Client: The target is an HTH arsR-type domain-containing protein: MTPLSKDFAPLALEATELLKALAHPERLIICCQLRDTEMSVGDIETTLGIKQPRLSRELSKLRDTGLVQTRRESKLVFYTLSDKPRVREMVDAVCAVMLGKTAPKTGGEAGSPKLKPNRPGGYGVFARTGS

The starting minibinder is: QSLRERMIRRARNYVERAKKKYGPEAFERAFALILAEEEEEEEDEEEQLIIYALKSTLAALLLAFLMAAN

Co-folded model of the target and the binder:
């Protein structure tokens, strides 16, 4: 226990907690999808192929750490990224490194308001068998 | 190259650059923070590789964030 160092600032602790919540590929991919769109649990399951009960478990972890927030509308619950700018910054950075995606500015393409995509490109929905 | 293979390769490259820029000792300290008090995830072998790559990337990002705040 003696090798503990107190070199890290409180800011480092906050950043560490946010990043630790992204330390799972499914949690990362969920957050990447939520950058510019809100999604119900059914939308997430359908779009990302994450099955229950794992999906509920991962969403709870994201909610408990403050990376995502919820909004109720009638009987549906919708997930979005937290309103905190630091959350978006961290999610954008991790997505860029791990997936090669650039940060979307307004719904996935700068200055282009368009139909919400129901078909994610590149997440194995259309697996091209390499041959 | 699968998505998994691309993610691992991208993580390795990013971590390598962070170690060169900030030093491997600083990276290991950031990595220890990322690993601290974490329960191990239930996973198969392929998922373990992705999680490791992701955790190491997060450590490199933590380093970059801390250095920019300085």
């Amino acid at each position: 226990m003696t090798p503990l160092s107190k070199d890290f600032a409180p800011l480092a602790l906050e950043a560490t907690e946010l990043l630790k919540a992204l330390a799972h590929p499914e949690r990362l991919i969920i957050c990447c999808q939520l950058r510019d769109t809100e999604m119900s649990v059914g939308d997430i399951e359908t779009t990302l192929g994450i099955k229950q009960p794992r999906l509920s478990r991962e969403l709870s972890k994201l909610r408990d750490t403050g990376l995502v927030q919820t909004r109720r509308e009638s009987k549906l619950v919708f997930y979005t990224l937290s309103d905190k700018p630091r959350v978006r910054e961290m999610v954008d950075a991790v997505c860029a490194v791990m997936l090669g995606k650039t940060a979307p500015k307004t719904g996935g393409e700068a200055g282009s308001p368009k139909l919400k995509p129901n078909r994610p490109g590149g997440y194995g929905v259309f697996a091209r068998t390499g041959s | 190259q699968s998505l998994r293979e691309r993610m691992i390769r991208r993580a390795r490259n990013y971590v390598e650059r962070a170690k060169k820029k900030y030093g491997p000792e600083a990276f290991e300290r950031a990595f220890a923070l990322i690993l601290a008090e974490e329960e191990e995830e239930e996973e198969d072998e392929e998922e373990q590789l992705i999680i490791y790559a992701l955790k190491s990337t997060l450590a490199a990002l933590l380093l970059a964030f801390l250095m920019a705040a300085n």

Consultant: All structures here, and all verdicts on whether a swap helps or harms binding, are computed rather than measured.

Client: What comes of the first trial, Y14H+I51V in the binder?

Consultant: It gives a far poorer predicted binder. H14 still meets target V97, but V51 in helix 3 keeps only target P25, losing H24. Binder A11 also loses target M98. Smaller side chains may fit less snugly, though either swap could be responsible.

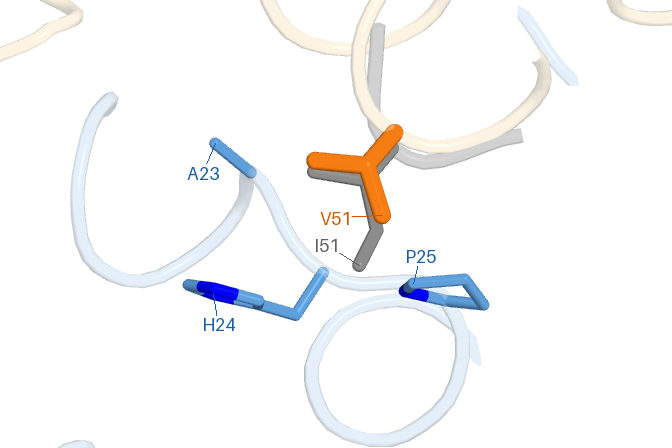
I51V beside target A23, H24 and P25, with the old side chain gray, the new one orange and target residues blue. Dashes in these pictures mark polar contacts in a single prediction; the description keeps to bonds found in a majority of the models.

Client: And L33I+L54Q+F65I?

Consultant: That is a much poorer predicted binder, with no reliable placement on the target. Binder L33 originally meets target F8, while L54 sits among target A23, H24, P25, L28 and M98, and F65 against target L11, A15, R86 and M90. Disturbing this largely nonpolar packing may be costly.

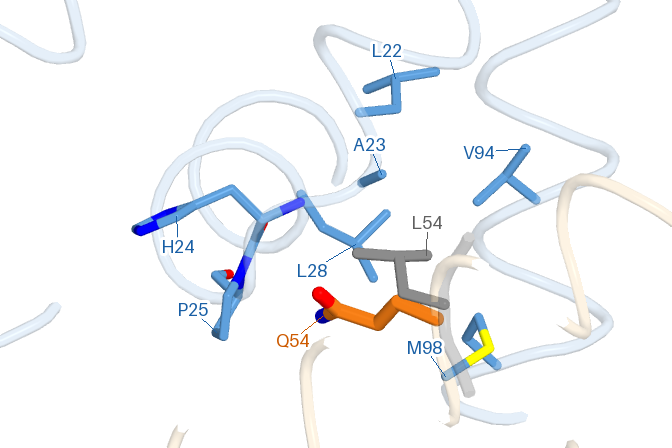
L54Q among target A23, H24, P25, L28 and M98.

Client: How does M7V+I51L fare?

Consultant: The predicted binder is far poorer. Shortening M7 in helix 1 keeps target M98 but gives up L99. L51 touches target P25 without H24, suggesting that branching matters even at equal size.

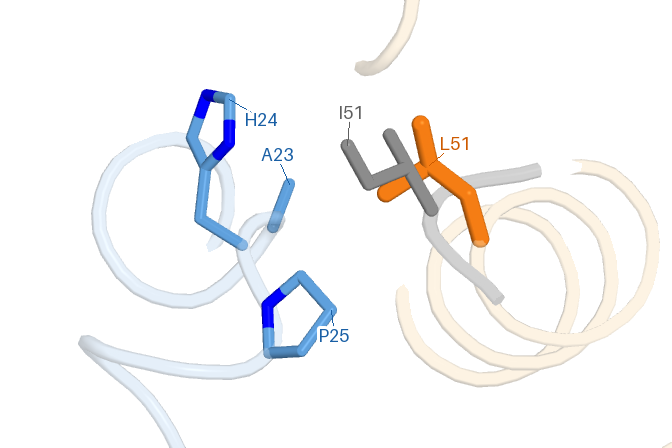
I51L next to target A23, H24 and P25.

Client: What about R29Q+I34E+F65W?

Consultant: Together they make a much poorer predicted binder. Q29 drops the salt bridge to target D7, E34 brings a charge near target L19, and W65 loses target L11. The larger ring may fit awkwardly, but its effect isn't isolated.

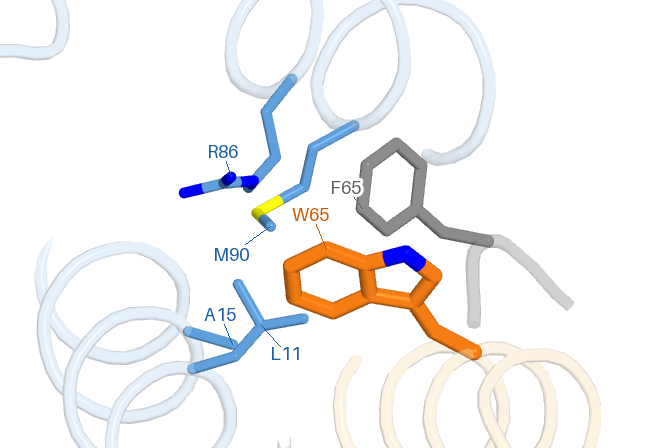
F65W with target L11, A15, R86 and M90.

Client: And I34L+E38T+E47D?

Consultant: This too is a far poorer predicted binder. Position 34 still only grazes the target, while T38 loses the salt bridge to target K20 and D47 the one to target R54. Removing one charge and shortening the other's reach plausibly contributes.

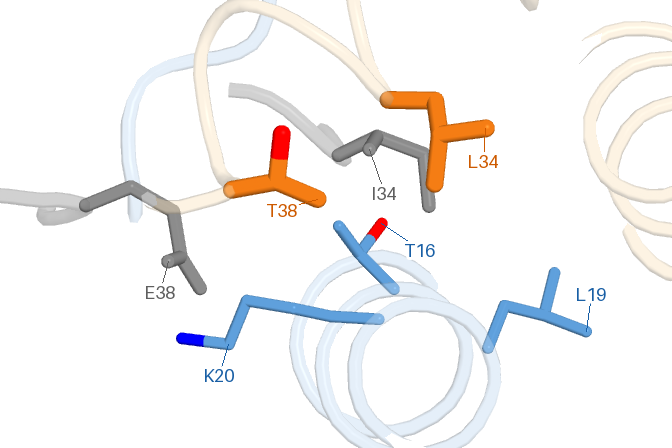
I34L and E38T near target T16, L19 and K20.

Client: What does A30V+E42K+I51R do?

Consultant: It yields a much poorer predicted binder. Neither V30 nor K42 holds a lasting contact. R51 keeps target H24 and P25 and adds a hydrogen bond to the target's A23 backbone, while binder F65 loses target M90. These contacts don't readily explain so large a drop.

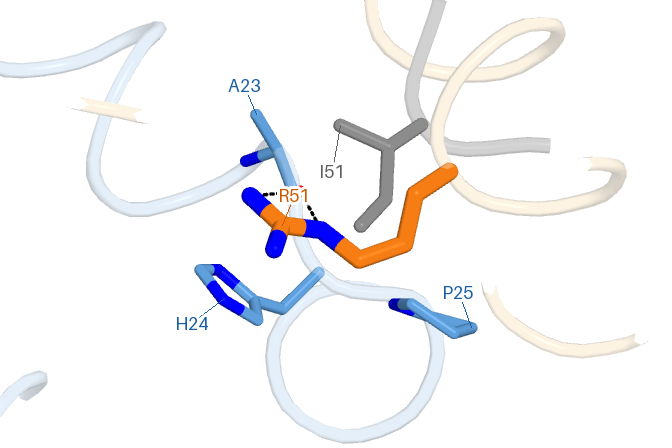
I51R alongside target A23, H24 and P25.

Client: How about L33I+I50L?

Consultant: That is a better predicted binder, and it replaces the start as the working design. In helix 2, position 33 trades target F8 for T16, while L50 stays against target P25. Binder E47 no longer sits near the like-charged target E26. Better fit or less repulsion may help, but neither swap alone can take credit. Binder I51 loses target H24 here, so that loss needn't be harmful.

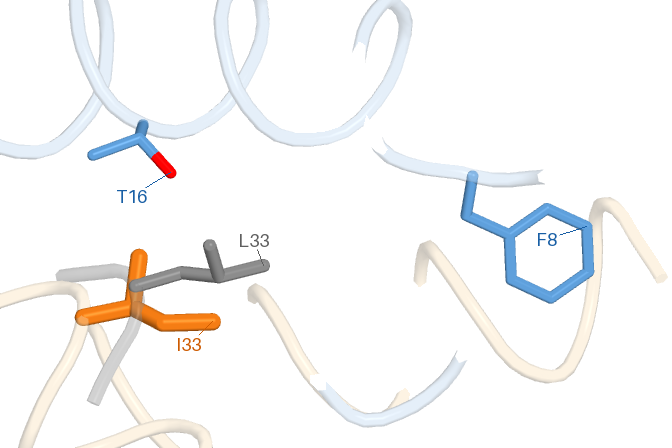
L33I with target F8 and T16.

Client: From there, what about L54Q+F65I+N70Q?

Consultant: The result is a far poorer predicted binder, with an altered pose. Q54 keeps leucine's neighbors and hydrogen-bonds to the target backbone at L22 and H24. I65 retains only target M90, and Q70 loses target F8. The new bonds may not repay burying a polar group and removing an aromatic ring.

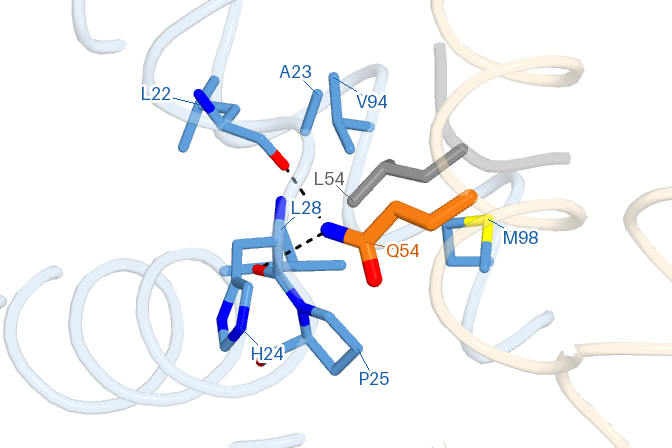
L54Q amid target L22, H24, P25, L28 and M98.

Client: And E41L+L50F?

Consultant: It is a poorer predicted binder. L41 cannot keep the loop's salt bridge to target K61. F50 reaches target M98 as well as P25, but the binder moves, separating its E43 from target R54 and its L54 from target P25. The losses seem to outweigh the extra packing.

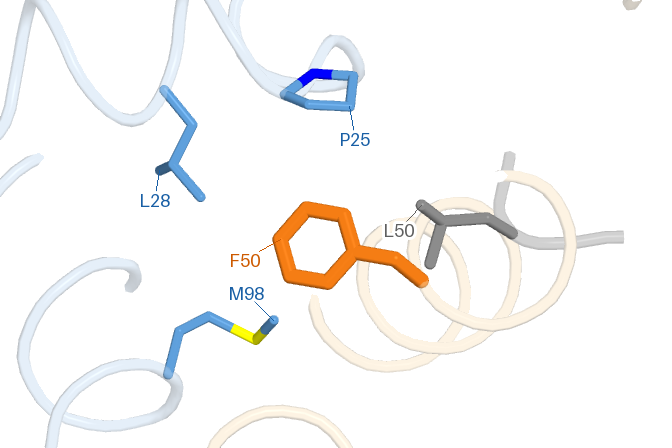
L50F near target P25, L28 and M98.

Client: What happens with L61W+L66M+N70G?

Consultant: They give a much poorer predicted binder, without a trustworthy pose. In the working design, L61 lies against target A93 and V94, L66 against target F8 and A12, and N70 against that same F8. Tryptophan might crowd its site, though that is conjecture.

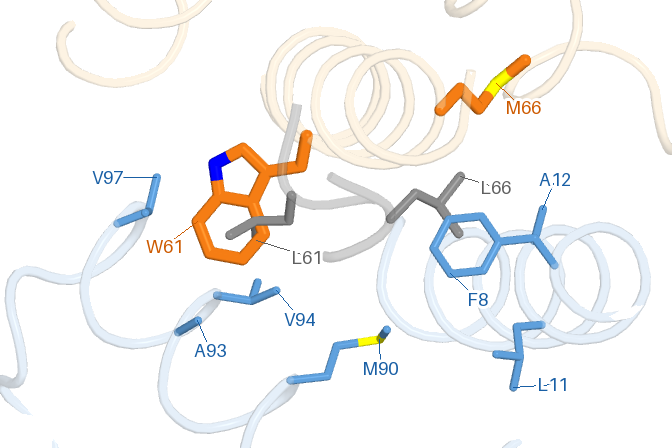
L61W and L66M with target F8, A12, A93 and V94.

Client: And Y14L+A26Y+A69F?

Consultant: Again the predicted binder is far poorer. L14 keeps target V97, Y26 merely brushes target T2, and F69 loses alanine's faint touch on target L11. The pose changes, costing helix 1 contacts with target M98 and L99. The added rings apparently offer little in return.

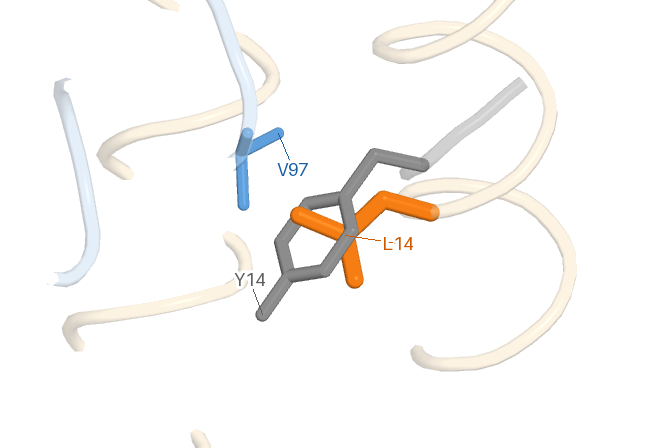
Y14L beside target V97.

Client: How does L61I+A69L+N70Q turn out?

Consultant: It is a better predicted binder, and all these swaps join the working design. I61 keeps target A93 and V94 and adds L19. L69 rests against target L11, which alanine hardly reaches, and Q70 exchanges target F8 for M1 and P3. Fuller packing toward the end of helix 3 probably explains their joint gain.

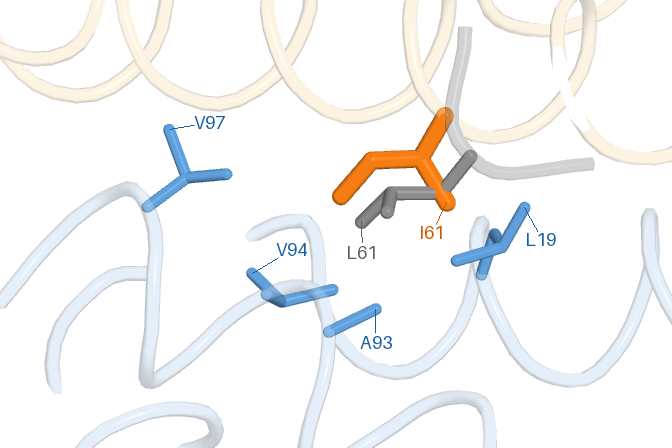
L61I among target L19, A93, V94 and V97.

Client: On that design, what does R10N+L54Q do?

Consultant: It makes a much poorer predicted binder. R10 hydrogen-bonds to the target backbone at A96 and V97 and lies along V97 and L99; the shorter N10 bonds only to the target's M98 backbone. Q54 again finds backbone partners, but the binder shifts and its E41 loses target K61. New hydrogen bonds seem a weak substitute for arginine's reach and leucine's nonpolar surface.

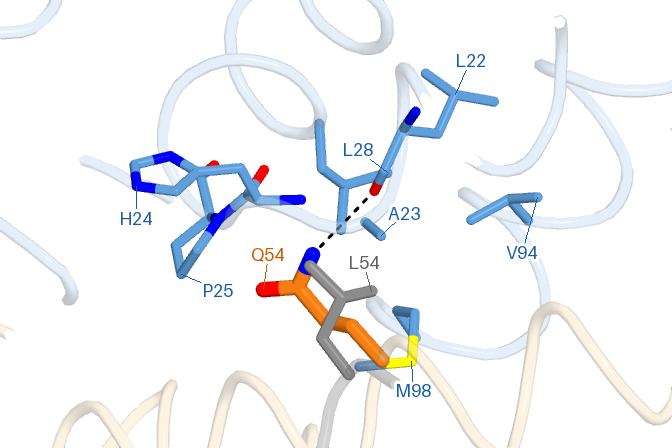
L54Q surrounded by target L22, H24, P25, L28 and M98.

Client: What about M7I+L50I+Q70D?

Consultant: A far poorer predicted binder results. I7 loses target L99, I50 leaves target P25, and D70 releases target M1 and P3. Side chains that are shorter or branch nearer the backbone may simply fail to reach.

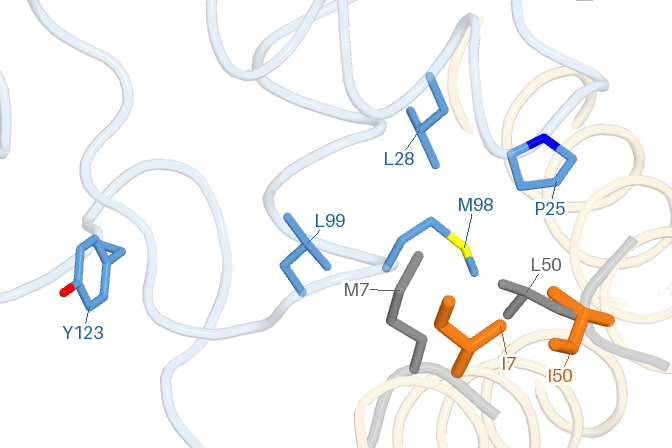
M7I and L50I near target P25, M98 and L99.

Client: And R10Y+I34E+K55S?

Consultant: That predicted binder is much poorer, and its placement is uncertain. The swaps replace R10's backbone-bonding group, put a charge where I34 skims target L19 and K20, and shorten K55, which leans on target A23. Any of these could contribute.

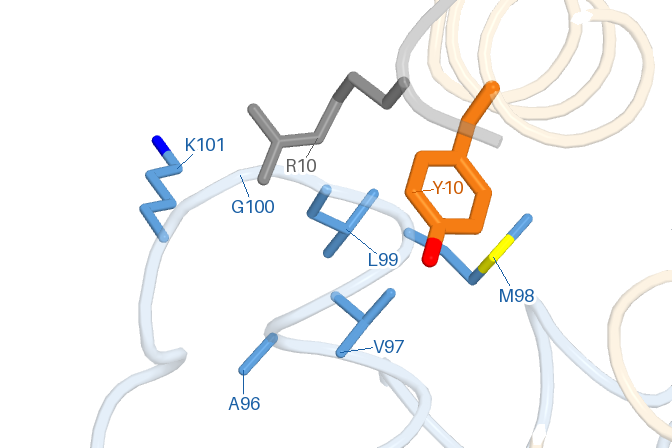
R10Y with target A96, V97, M98 and L99.

Client: How does R4D+L54F+F65E fare?

Consultant: It is a far poorer predicted binder, with no dependable pose to inspect. R4 only grazes target N118, so suspicion falls on the others: F54 may overfill leucine's pocket, and E65 puts a charge where a ring meets target A15 and M90.

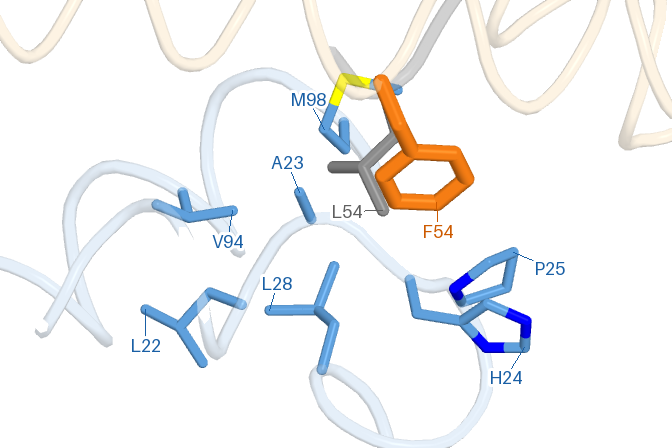
L54F amid target A23, H24, P25, L28 and M98.

Client: Which design is best overall?

Consultant: The one carrying L33I+I50L+L61I+A69L+N70Q, a far better predicted binder than the start, with a confidently modelled interface: QSLRERMIRRARNYVERAKKKYGPEAFERAFAIILAEEEEEEEDEEEQLLIYALKSTLAAILLAFLMALQ

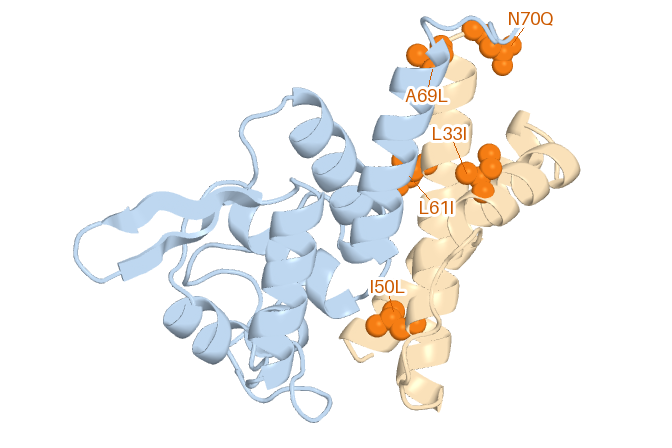
The final complex, target pale blue and binder pale orange, with side chains that differ from the start as orange spheres.

Client: So what does this target want?

Consultant: The predictions favor a nonpolar face on binder helix 3: L50 and I51 at target P25, L54 between target P25, L28 and M98, L58 and I61 across target L19 and V94, F65 at target A15 and M90, and L69 at target L11.

Around it, they favor long side chains, M7 and R10, along target A96 to L99, with I33 at target T16 and Q70 by the target's N-terminus. Acidic binder E41 and E43 pair with target K61 and R54.

They disfavor polar or bulkier replacements for binder L54, replacing I51 or F65, shortening M7 or R10, and removing salt bridges. Since every trial combines swaps, these single-position preferences remain inferences.